# Changing a nanobody against a HicB-like antitoxin

The target is the HicB-like antitoxin of toxin-antitoxin system domain-containing protein from Hyphomicrobiales.

Target sequence: MFRYYAIVRKDEGSAFGIEFPDFPCVFSAADEEKDIVAKAIEALQLYFEDVDKYPQPTSYDTLVSRTEIKQSLAEGAFLISVPLIVNDTEVVRANVTFERGLLNAIDNAAKTRGLSRSAFLANAAKHEIET

Starting nanobody, numbered sequentially along the chain: QVQLVESGGGSVQAGGSLRLSCAASGTISGIVSVGWFRQAPGKEREGVAALRPRRGKTYYADSVKGRFTVSLDNAKNTVYLQMNSLKPEDTALYYCAANERYYTDILSPSYYAYWGQGTQVTVSA

This is the structural model for those sequences.
């Protein structure tokens, strides 16, 4: 898993603009502040559908030393750390063991949401990793 | 520099089919998305269908899913829009557009940098 910084801007009357110092060709936007991280993850996932090479993330200290980043921050932009699960969607079988009570709770929760056991577990794990 | 030339527009009765072509030339190796857009008189330009050339993934507006198909001929550097089961509501000026930047909203016209001249599609009742 990688973590890349994004820089976020909001001009009056517009959506939040999302750009990535490590990926100058990648852009996103969010209408609401609560959606910024999800939109940033979506944009990187989209880029890595086309590109297989994951560059070394630029550190915070390196980023904030750059003149253009300092200027953006002075104008009210802010940095966020964006988690990225490596884009390998090949489905593999895995065996896992649970205490019986927890597994029953998992199956009940999945059923309530119209999900399979596997889909529920994958969603829960992604949420935990990306938070 | 990327140049886009649309062709294949015309008039057809409702229920008919048309195939639009978008021939791309110039420095096309950096293109990461190609889209079809349309504009009816008095309306805003809207996304119809798009694809990513590298791996061929396609995207469609809900209003055209199941009726329109976007495809790519790499040998000819040409993107096609096959339009089936056409309706009067599909009447518009159709544009091909391309972009070198990754945006999550691939059907938003405001993110596309290169545009063709447009080709008219008219669907009679």
């Amino acid at each position: 898993m990688f973590r890349y910084y994004a820089i976020v801007r909001k001009d009056e009357g517009s959506a939040f603009g999302i750009e990535f110092p490590d990926f100058p060709c990648v852009f996103s936007a969010a209408d609401e502040e609560k959606d910024i991280v999800a939109k940033a993850i979506e944009a990187l996932q989209l880029y890595f559908e086309d590109v297989d090479k994951y560059p070394q993330p630029t550190s915070y200290d390196t980023l904030v030393s750059r003149t253009e980043i300092k200027q953006s921050l002075a104008e009210g932009a802010f940095l966020i750390s964006v988690p990225l699960i490596v884009n390998d969607t090949e489905v593999v079988r895995a065996n896992v063991t649970f205490e019986r009570g927890l597994l029953n709770a998992i199956d009940n929760a999945a059923k309530t949401r119209g999900l399979s056991r596997s889909a529920f577990l994958a969603n829960a794990a992604k949420h935990e990793i990306e938070t | 520099q990327v140049q886009l030339v649309e062709s294949g527009g015309g008039s057809v009765q409702a229920g008919g089919s048309l195939r639009l072509s978008c021939a791309a030339s110039g420095t096309i190796s950096g293109i990461v998305s190609v889209g079809w857009f349309r504009q009816a008189p008095g309306k805003e330009r809207e996304g119809v269908a798009a694809l990513r050339p590298r791996r061929g993934k396609t995207y469609y507006a809900d209003s055209v899913k199941g009726r329109f198909t976007v495809s790519l001929d790499n040998a000819k550097n040409t993107v096609y829009l096959q339009m089936n089961s056409l309706k009067p509501e599909d009447t518009a000026l159709y544009y091909c557009a391309a972009n070198e930047r990754y945006y999550t909203d691939i059907l938003s016209p405001s993110y596309y940098a290169y545009w063709g001249q447009g080709t008219q599609v008219t669907v009679s009742a």

All structures and binding changes described here are computed predictions rather than experimental observations.

## CDR3 at the target's Cys25–Phe27 loop

The binder's Tyr102 forms backbone-to-backbone hydrogen bonds with target Cys25 and Phe27. It also rests against Cys25, Val26, Tyr47 and Asp50, and hydrogen-bonds to Asp50. What does Tyr102Ile do to the starting design?

Result: The change is predicted to diminish binding sharply, so the starting design remains the current lead. The mutant has no reliable placement on the target. A short, branched isoleucine probably cannot span the site as the ring does, and its side chain cannot hydrogen-bond.

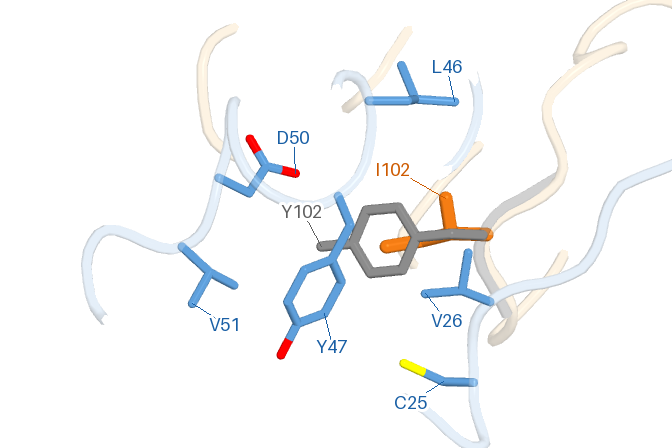
Binder change Tyr102Ile, with the old side chain in gray, the new one in orange, and target residues including Cys25, Tyr47 and Asp50 in blue. In every panel, a dashed line is a polar contact in that particular model; the discussion ignores those that don't recur across predictions.

Next door, the binder's Arg101 lies against target Phe27. How does Arg101Leu fare?

Result: Leucine is predicted to boost binding, and this mutant becomes the current lead. Leu101 keeps the contact with target Phe27 and adds Cys25. A compact hydrophobic side chain likely suits this nonpolar patch better than a long, charged one.

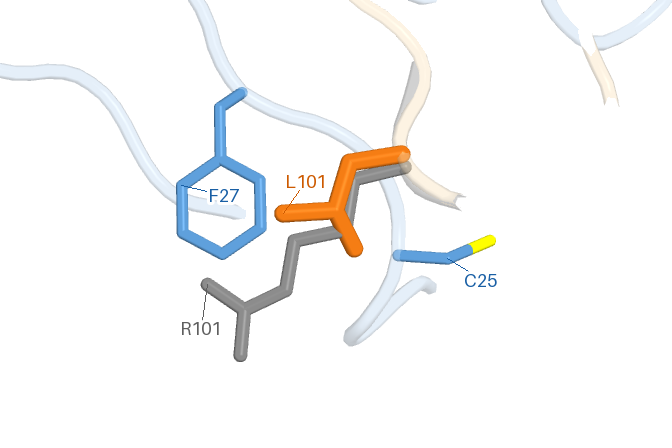
Arg101Leu beside target Cys25 and Phe27.

## CDR2 at the acidic patch

In the current lead, binder Arg55 touches target Asp50, hydrogen-bonds to its backbone and forms a salt bridge with Asp52. What follows from Arg55Tyr?

Result: Predicted binding diminishes, and the change is dropped. Tyr55 leans on target Glu49 and Asp50 and hydrogen-bonds to the Glu49 backbone, but the salt bridge is gone. The cost may come from losing that pairing or from fitting a bulky ring among acidic side chains.

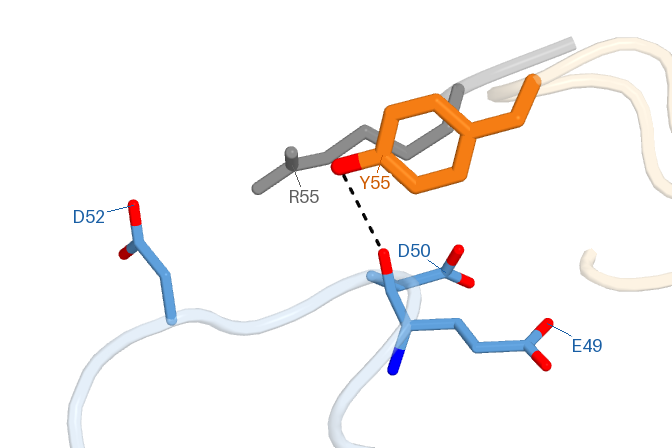
Arg55Tyr near target Glu49, Asp50 and Asp52.

## The CDR3 aromatic pair

Binder Tyr102 now touches target Leu46 as well as its earlier partners, and still hydrogen-bonds to Asp50. What happens when Tyr102Phe removes only its hydroxyl?

Result: This mutant is predicted to diminish binding greatly, so tyrosine stays. No convincing bound arrangement emerges. Since the ring is preserved, the hydroxyl appears crucial, probably through its bond to target Asp50.

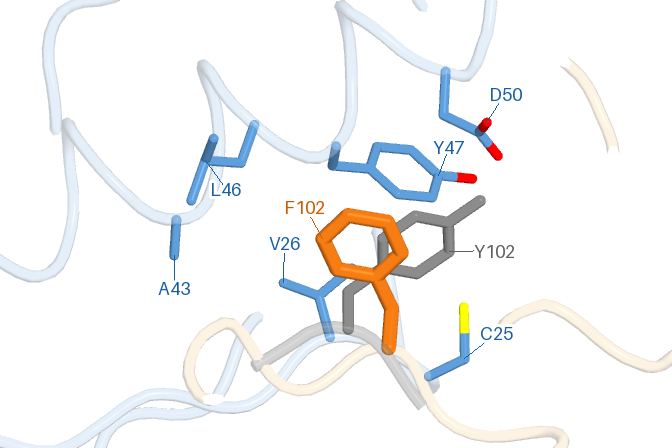
Tyr102Phe among target Cys25, Val26, Ala43, Leu46, Tyr47 and Asp50.

The binder's Tyr103 sits against target Phe27. How does the aliphatic replacement Tyr103Leu compare?

Result: It is predicted to diminish binding and is not kept. Leu103 still touches target Phe27, so the difference may lie in the quality of the contact. A flat ring plausibly fits against phenylalanine better than a branched chain does.

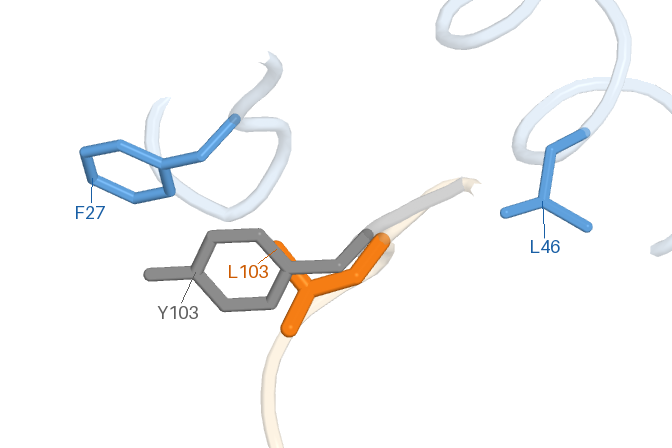
Tyr103Leu with target Phe27 and Leu46.

## Around the target helix and the neighboring strand

Arg52, in the binder's CDR2, lies on target Leu46, hydrogen-bonds to its backbone and makes a salt bridge with Asp50. What is the effect of Arg52Asp?

Result: Modelled binding diminishes steeply, and the current lead keeps arginine. The mutant cannot be positioned on the target with confidence. Aspartate is short and cannot donate the same hydrogen bond, and it is probably repelled by target Glu49 and Asp50.

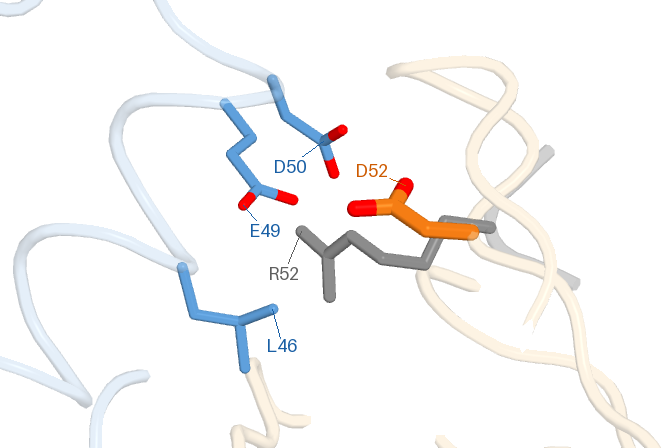
Arg52Asp, laid onto the earlier design's pose, with target Leu46, Glu49 and Asp50.

The binder's Asp105, in CDR3, has no lasting contact with the target. What comes of lengthening it with Asp105Glu?

Result: Predicted binding is essentially unchanged, and Asp105 stays. Glu105 reaches target Lys39 to form a salt bridge. Elsewhere, binder Tyr103 gains contact with target Ser28, while binder Arg55 picks up packing against target Glu49 and loses its salt bridge to Asp52. These shifts may cancel, or the new ion pair may barely repay the cost of displacing water.

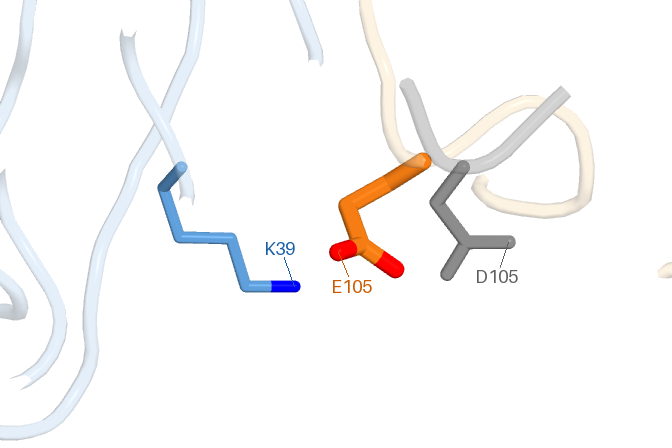
Asp105Glu and target Lys39.

Binder Tyr103 contacts target Phe27. Does taking away its hydroxyl with Tyr103Phe alter the prediction?

Result: Binding is predicted to stay about level, and the current lead stands. Phe103 rests on the same target residue. Unlike the hydroxyl at binder position 102, this one seems dispensable.

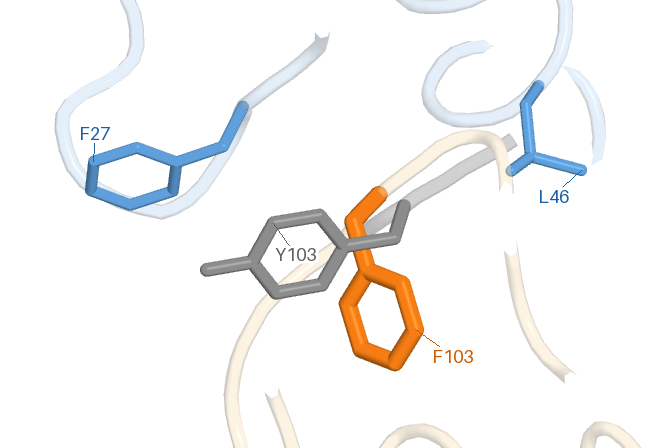
Tyr103Phe alongside target Phe27 and Leu46.

Further along CDR3, binder Ile106 makes no consistent target contact. How does the design respond to Ile106Phe?

Result: The change is predicted to boost binding and joins Arg101Leu in the current lead. Phe106 reaches target Leu46. In addition, binder Arg52 gains a salt bridge with target Glu49, and binder Tyr103 meets target Ser28. The larger side chain probably covers hydrophobic surface on the helix and may help seat its neighbors.

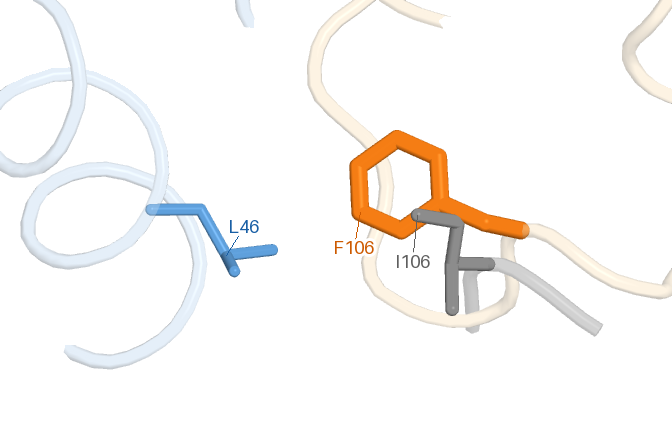
Ile106Phe next to target Leu46.

Binder Tyr102 still links the backbone of target Cys25 and Phe27 to the helix residues Leu46, Tyr47 and Asp50. What does Tyr102Lys do, placing a positive charge near that aspartate?

Result: Lysine is predicted to diminish binding severely and is discarded. The mutant yields no trustworthy model of the complex. Any attraction to target Asp50 apparently cannot replace a rigid ring tipped with a hydroxyl, a combination that isoleucine and phenylalanine also lack.

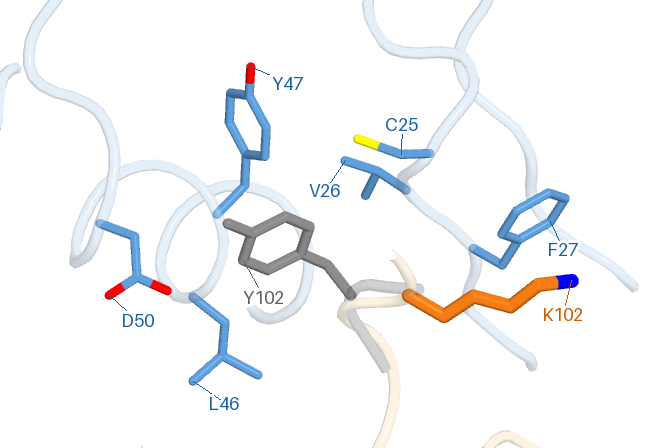
Tyr102Lys amid target Cys25, Val26, Phe27, Leu46, Tyr47 and Asp50.

Binder Arg52 now forms salt bridges with target Glu49 and Asp50 while hydrogen-bonding to the Leu46 backbone. How does Arg52Lys, which keeps the charge, perform?

Result: Computed binding diminishes by a large margin, so Arg52 is retained. Lys52 keeps those interactions and also packs against target Asp50. Binder Tyr59 gains a hydrogen bond to target Glu49, and binder Tyr103 loses touch with target Ser28. These contacts do not explain so large a drop. Perhaps arginine's broad, flat guanidinium group engages several partners with better geometry than an amine can.

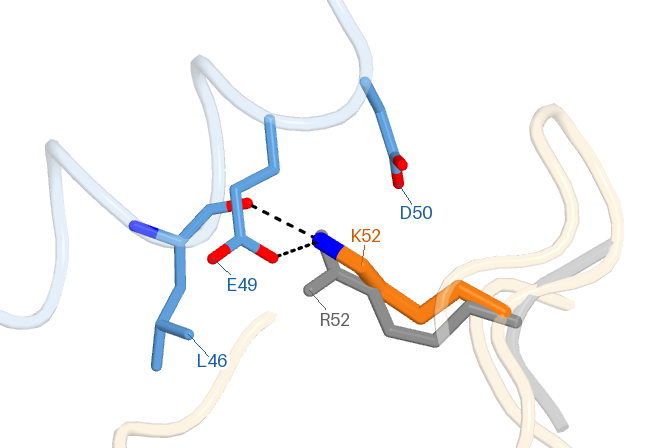
Arg52Lys facing target Leu46, Glu49 and Asp50.

In CDR3, binder Thr104 rests against target Glu42 and Leu46 on the helix. What is expected of Thr104His?

Result: Histidine is predicted to boost binding, making the current lead Arg101Leu/Thr104His/Ile106Phe. Yet His104 only grazes target Glu42 and Leu46, so direct contacts do not account for the gain. An effect on the shape of CDR3 is possible but unproven.

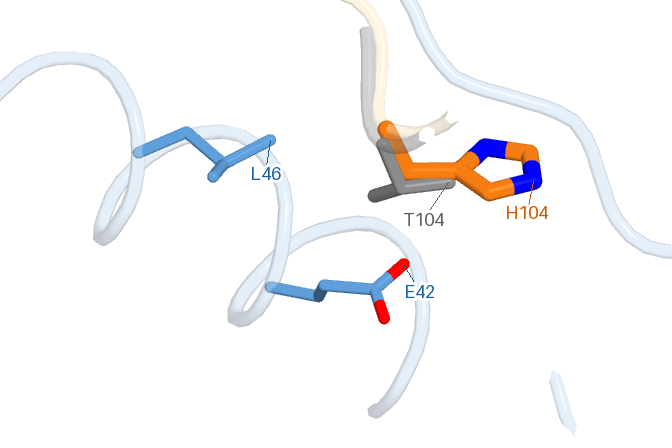
Thr104His by target Glu42 and Leu46.

The binder's Leu107, also in CDR3, has no stable partner on the target. What does Leu107Phe bring?

Result: It is predicted to diminish binding strongly, and leucine stays. Phe107 likewise stays clear of the target, and the only added contact is between binder Arg52 and target Leu46. The interface offers no explanation, though the larger ring might disturb how CDR3 folds against the nanobody.

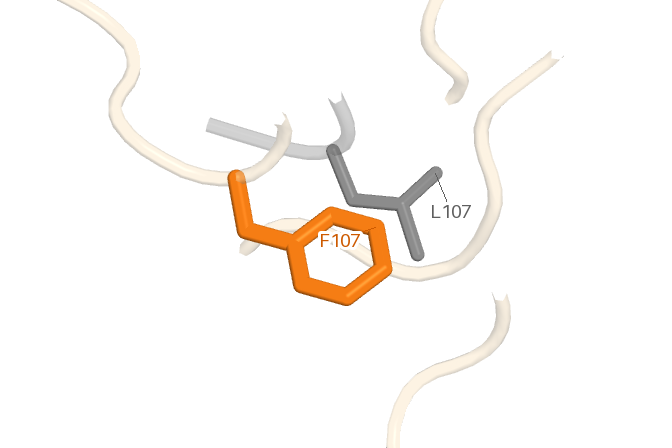
Leu107Phe, with no target residue near enough to be drawn.

In the current lead, binder Tyr103 touches target Ser28 as well as Phe27. How does Tyr103Phe fare in this setting?

Result: Again the predicted effect is negligible, and the change is not adopted. Phe103 keeps both partners and extends along the strand to target Ala29. The ring seems to supply what matters, with the extra contact adding little.

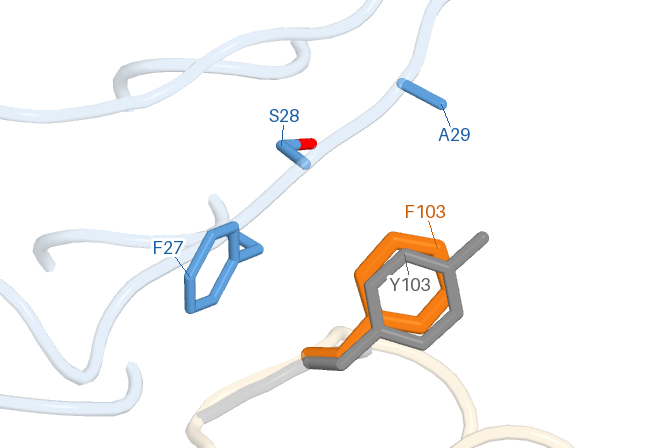
Tyr103Phe against target Phe27, Ser28 and Ala29.

## The CDR2 tip and CDR1

Binder Arg55 now only hydrogen-bonds to the backbone of target Glu49. What happens with the shorter, neutral side chain of Arg55Asn?

Result: Modelled binding holds roughly steady, and the current lead keeps arginine. Asn55 hydrogen-bonds to target Asp50 instead, so a positive charge appears unnecessary here. The earlier loss with tyrosine may reflect its bulk, or a salt bridge that Arg55 no longer makes.

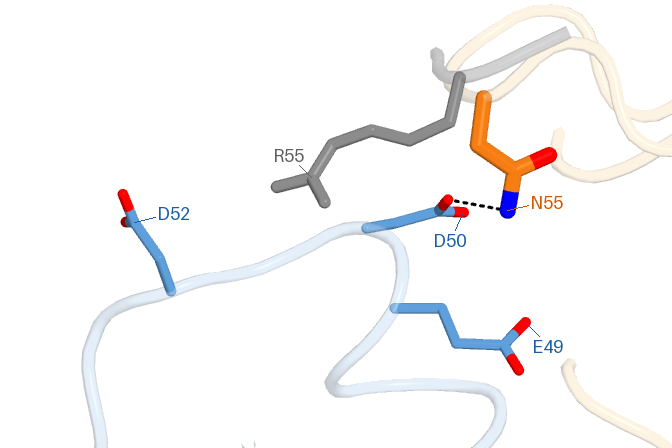
Arg55Asn close to target Glu49, Asp50 and Asp52.

Ile28, in the binder's CDR1, has no persistent contact with the target. What does the more polar Ile28Thr do?

Result: Predicted binding is much the same, so the change is left behind. Thr28 finds no target partner either, although binder His104 settles against target Glu42. This position probably lies too far from the interface for the swap to matter.

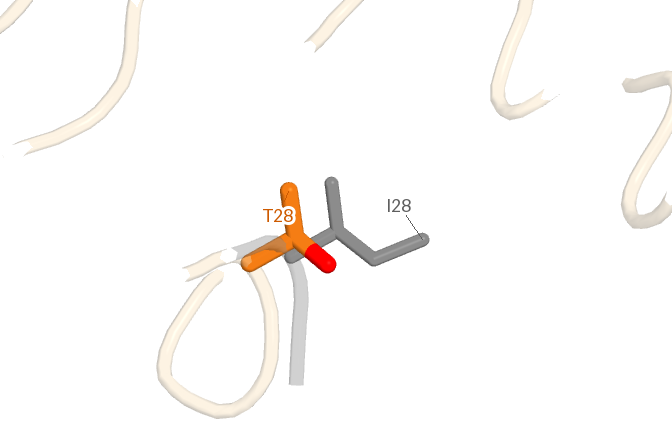
Ile28Thr in the binder, with no target residue within drawing range.

Back in CDR2, binder Arg54 touches target Asp50, hydrogen-bonds to its backbone and forms a salt bridge with Asp52. How does Arg54Lys compare?

Result: The mutant is predicted to bind about as well as the current lead and does not replace it. Lys54 still touches target Asp50 but loses the hydrogen bond and the salt bridge. Those interactions may be worth little in competition with water. The same swap is costly at binder position 52, so contacts alone are a poor guide to which arginine matters.

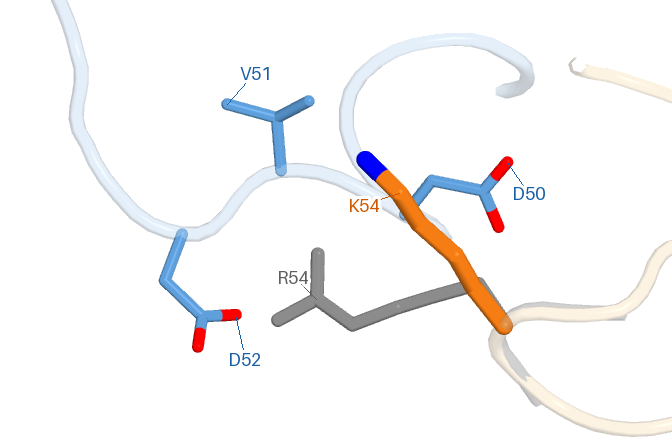
Arg54Lys with target Asp50, Val51 and Asp52.

## CDR3 along the target strand

Binder Tyr103 lies over target Phe27 and Ser28. What does the larger ring system of Tyr103Trp do?

Result: No appreciable shift in binding is predicted, and tyrosine stays. Trp103 covers target Phe27, Ser28 and Ala29, as phenylalanine does. Together with the loss for leucine, this suggests that the position needs an aromatic face but tolerates different ring sizes.

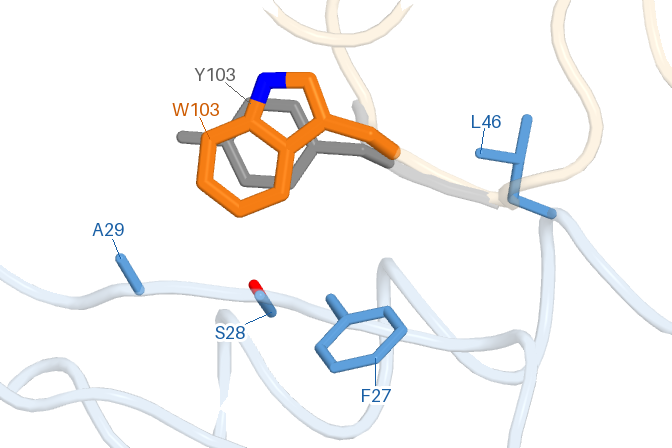
Trp103 replacing binder Tyr103, beside target Phe27, Ser28, Ala29 and Leu46.

## The whole interface

The best design overall is Arg101Leu/Thr104His/Ile106Phe. Together these CDR3 changes are predicted to boost binding greatly over the start, and the interface is modelled with confidence.

Final sequence: QVQLVESGGGSVQAGGSLRLSCAASGTISGIVSVGWFRQAPGKEREGVAALRPRRGKTYYADSVKGRFTVSLDNAKNTVYLQMNSLKPEDTALYYCAANELYYHDFLSPSYYAYWGQGTQVTVSA

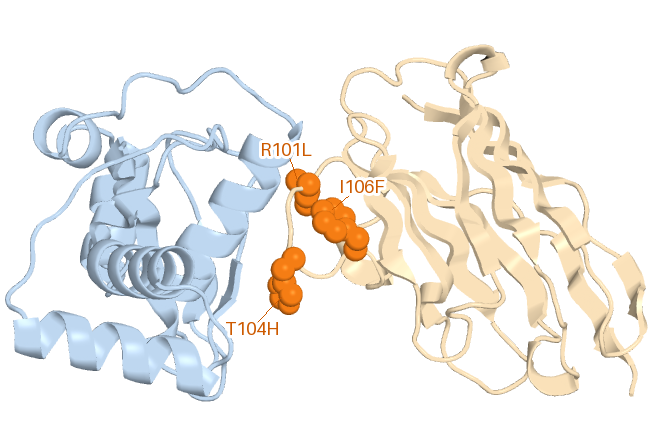
The final complex, with the target in pale blue, the binder in pale orange and the side chains of Arg101Leu/Thr104His/Ile106Phe as orange spheres.

The predictions favor a binder built around Tyr102 and Arg52, where every replacement tried is very costly. Tyr102 pairs with the target backbone at Cys25 and Phe27 and appears to need both its ring and its hydroxyl to engage the helix at Asp50. Arg52 holds the target's Leu46 backbone and the acidic Glu49 and Asp50, and positive charge alone does not substitute for it.

Around these anchors, the predictions favor nonpolar cover for target Cys25, Phe27 and Leu46: leucine at binder position 101, an aromatic ring at 103 and phenylalanine at 106. Histidine is preferred to threonine at 104, for reasons the contacts leave open. At the acidic patch, binder position 54 accepts lysine and 55 accepts asparagine, while binder Lys57 pairs with target Glu49 but remains untested.

The changes to avoid, by these predictions, are replacing binder Tyr102 or Arg52 even with a close relative, trading the ring at 103 for leucine, and introducing tyrosine at 55 or phenylalanine at 107.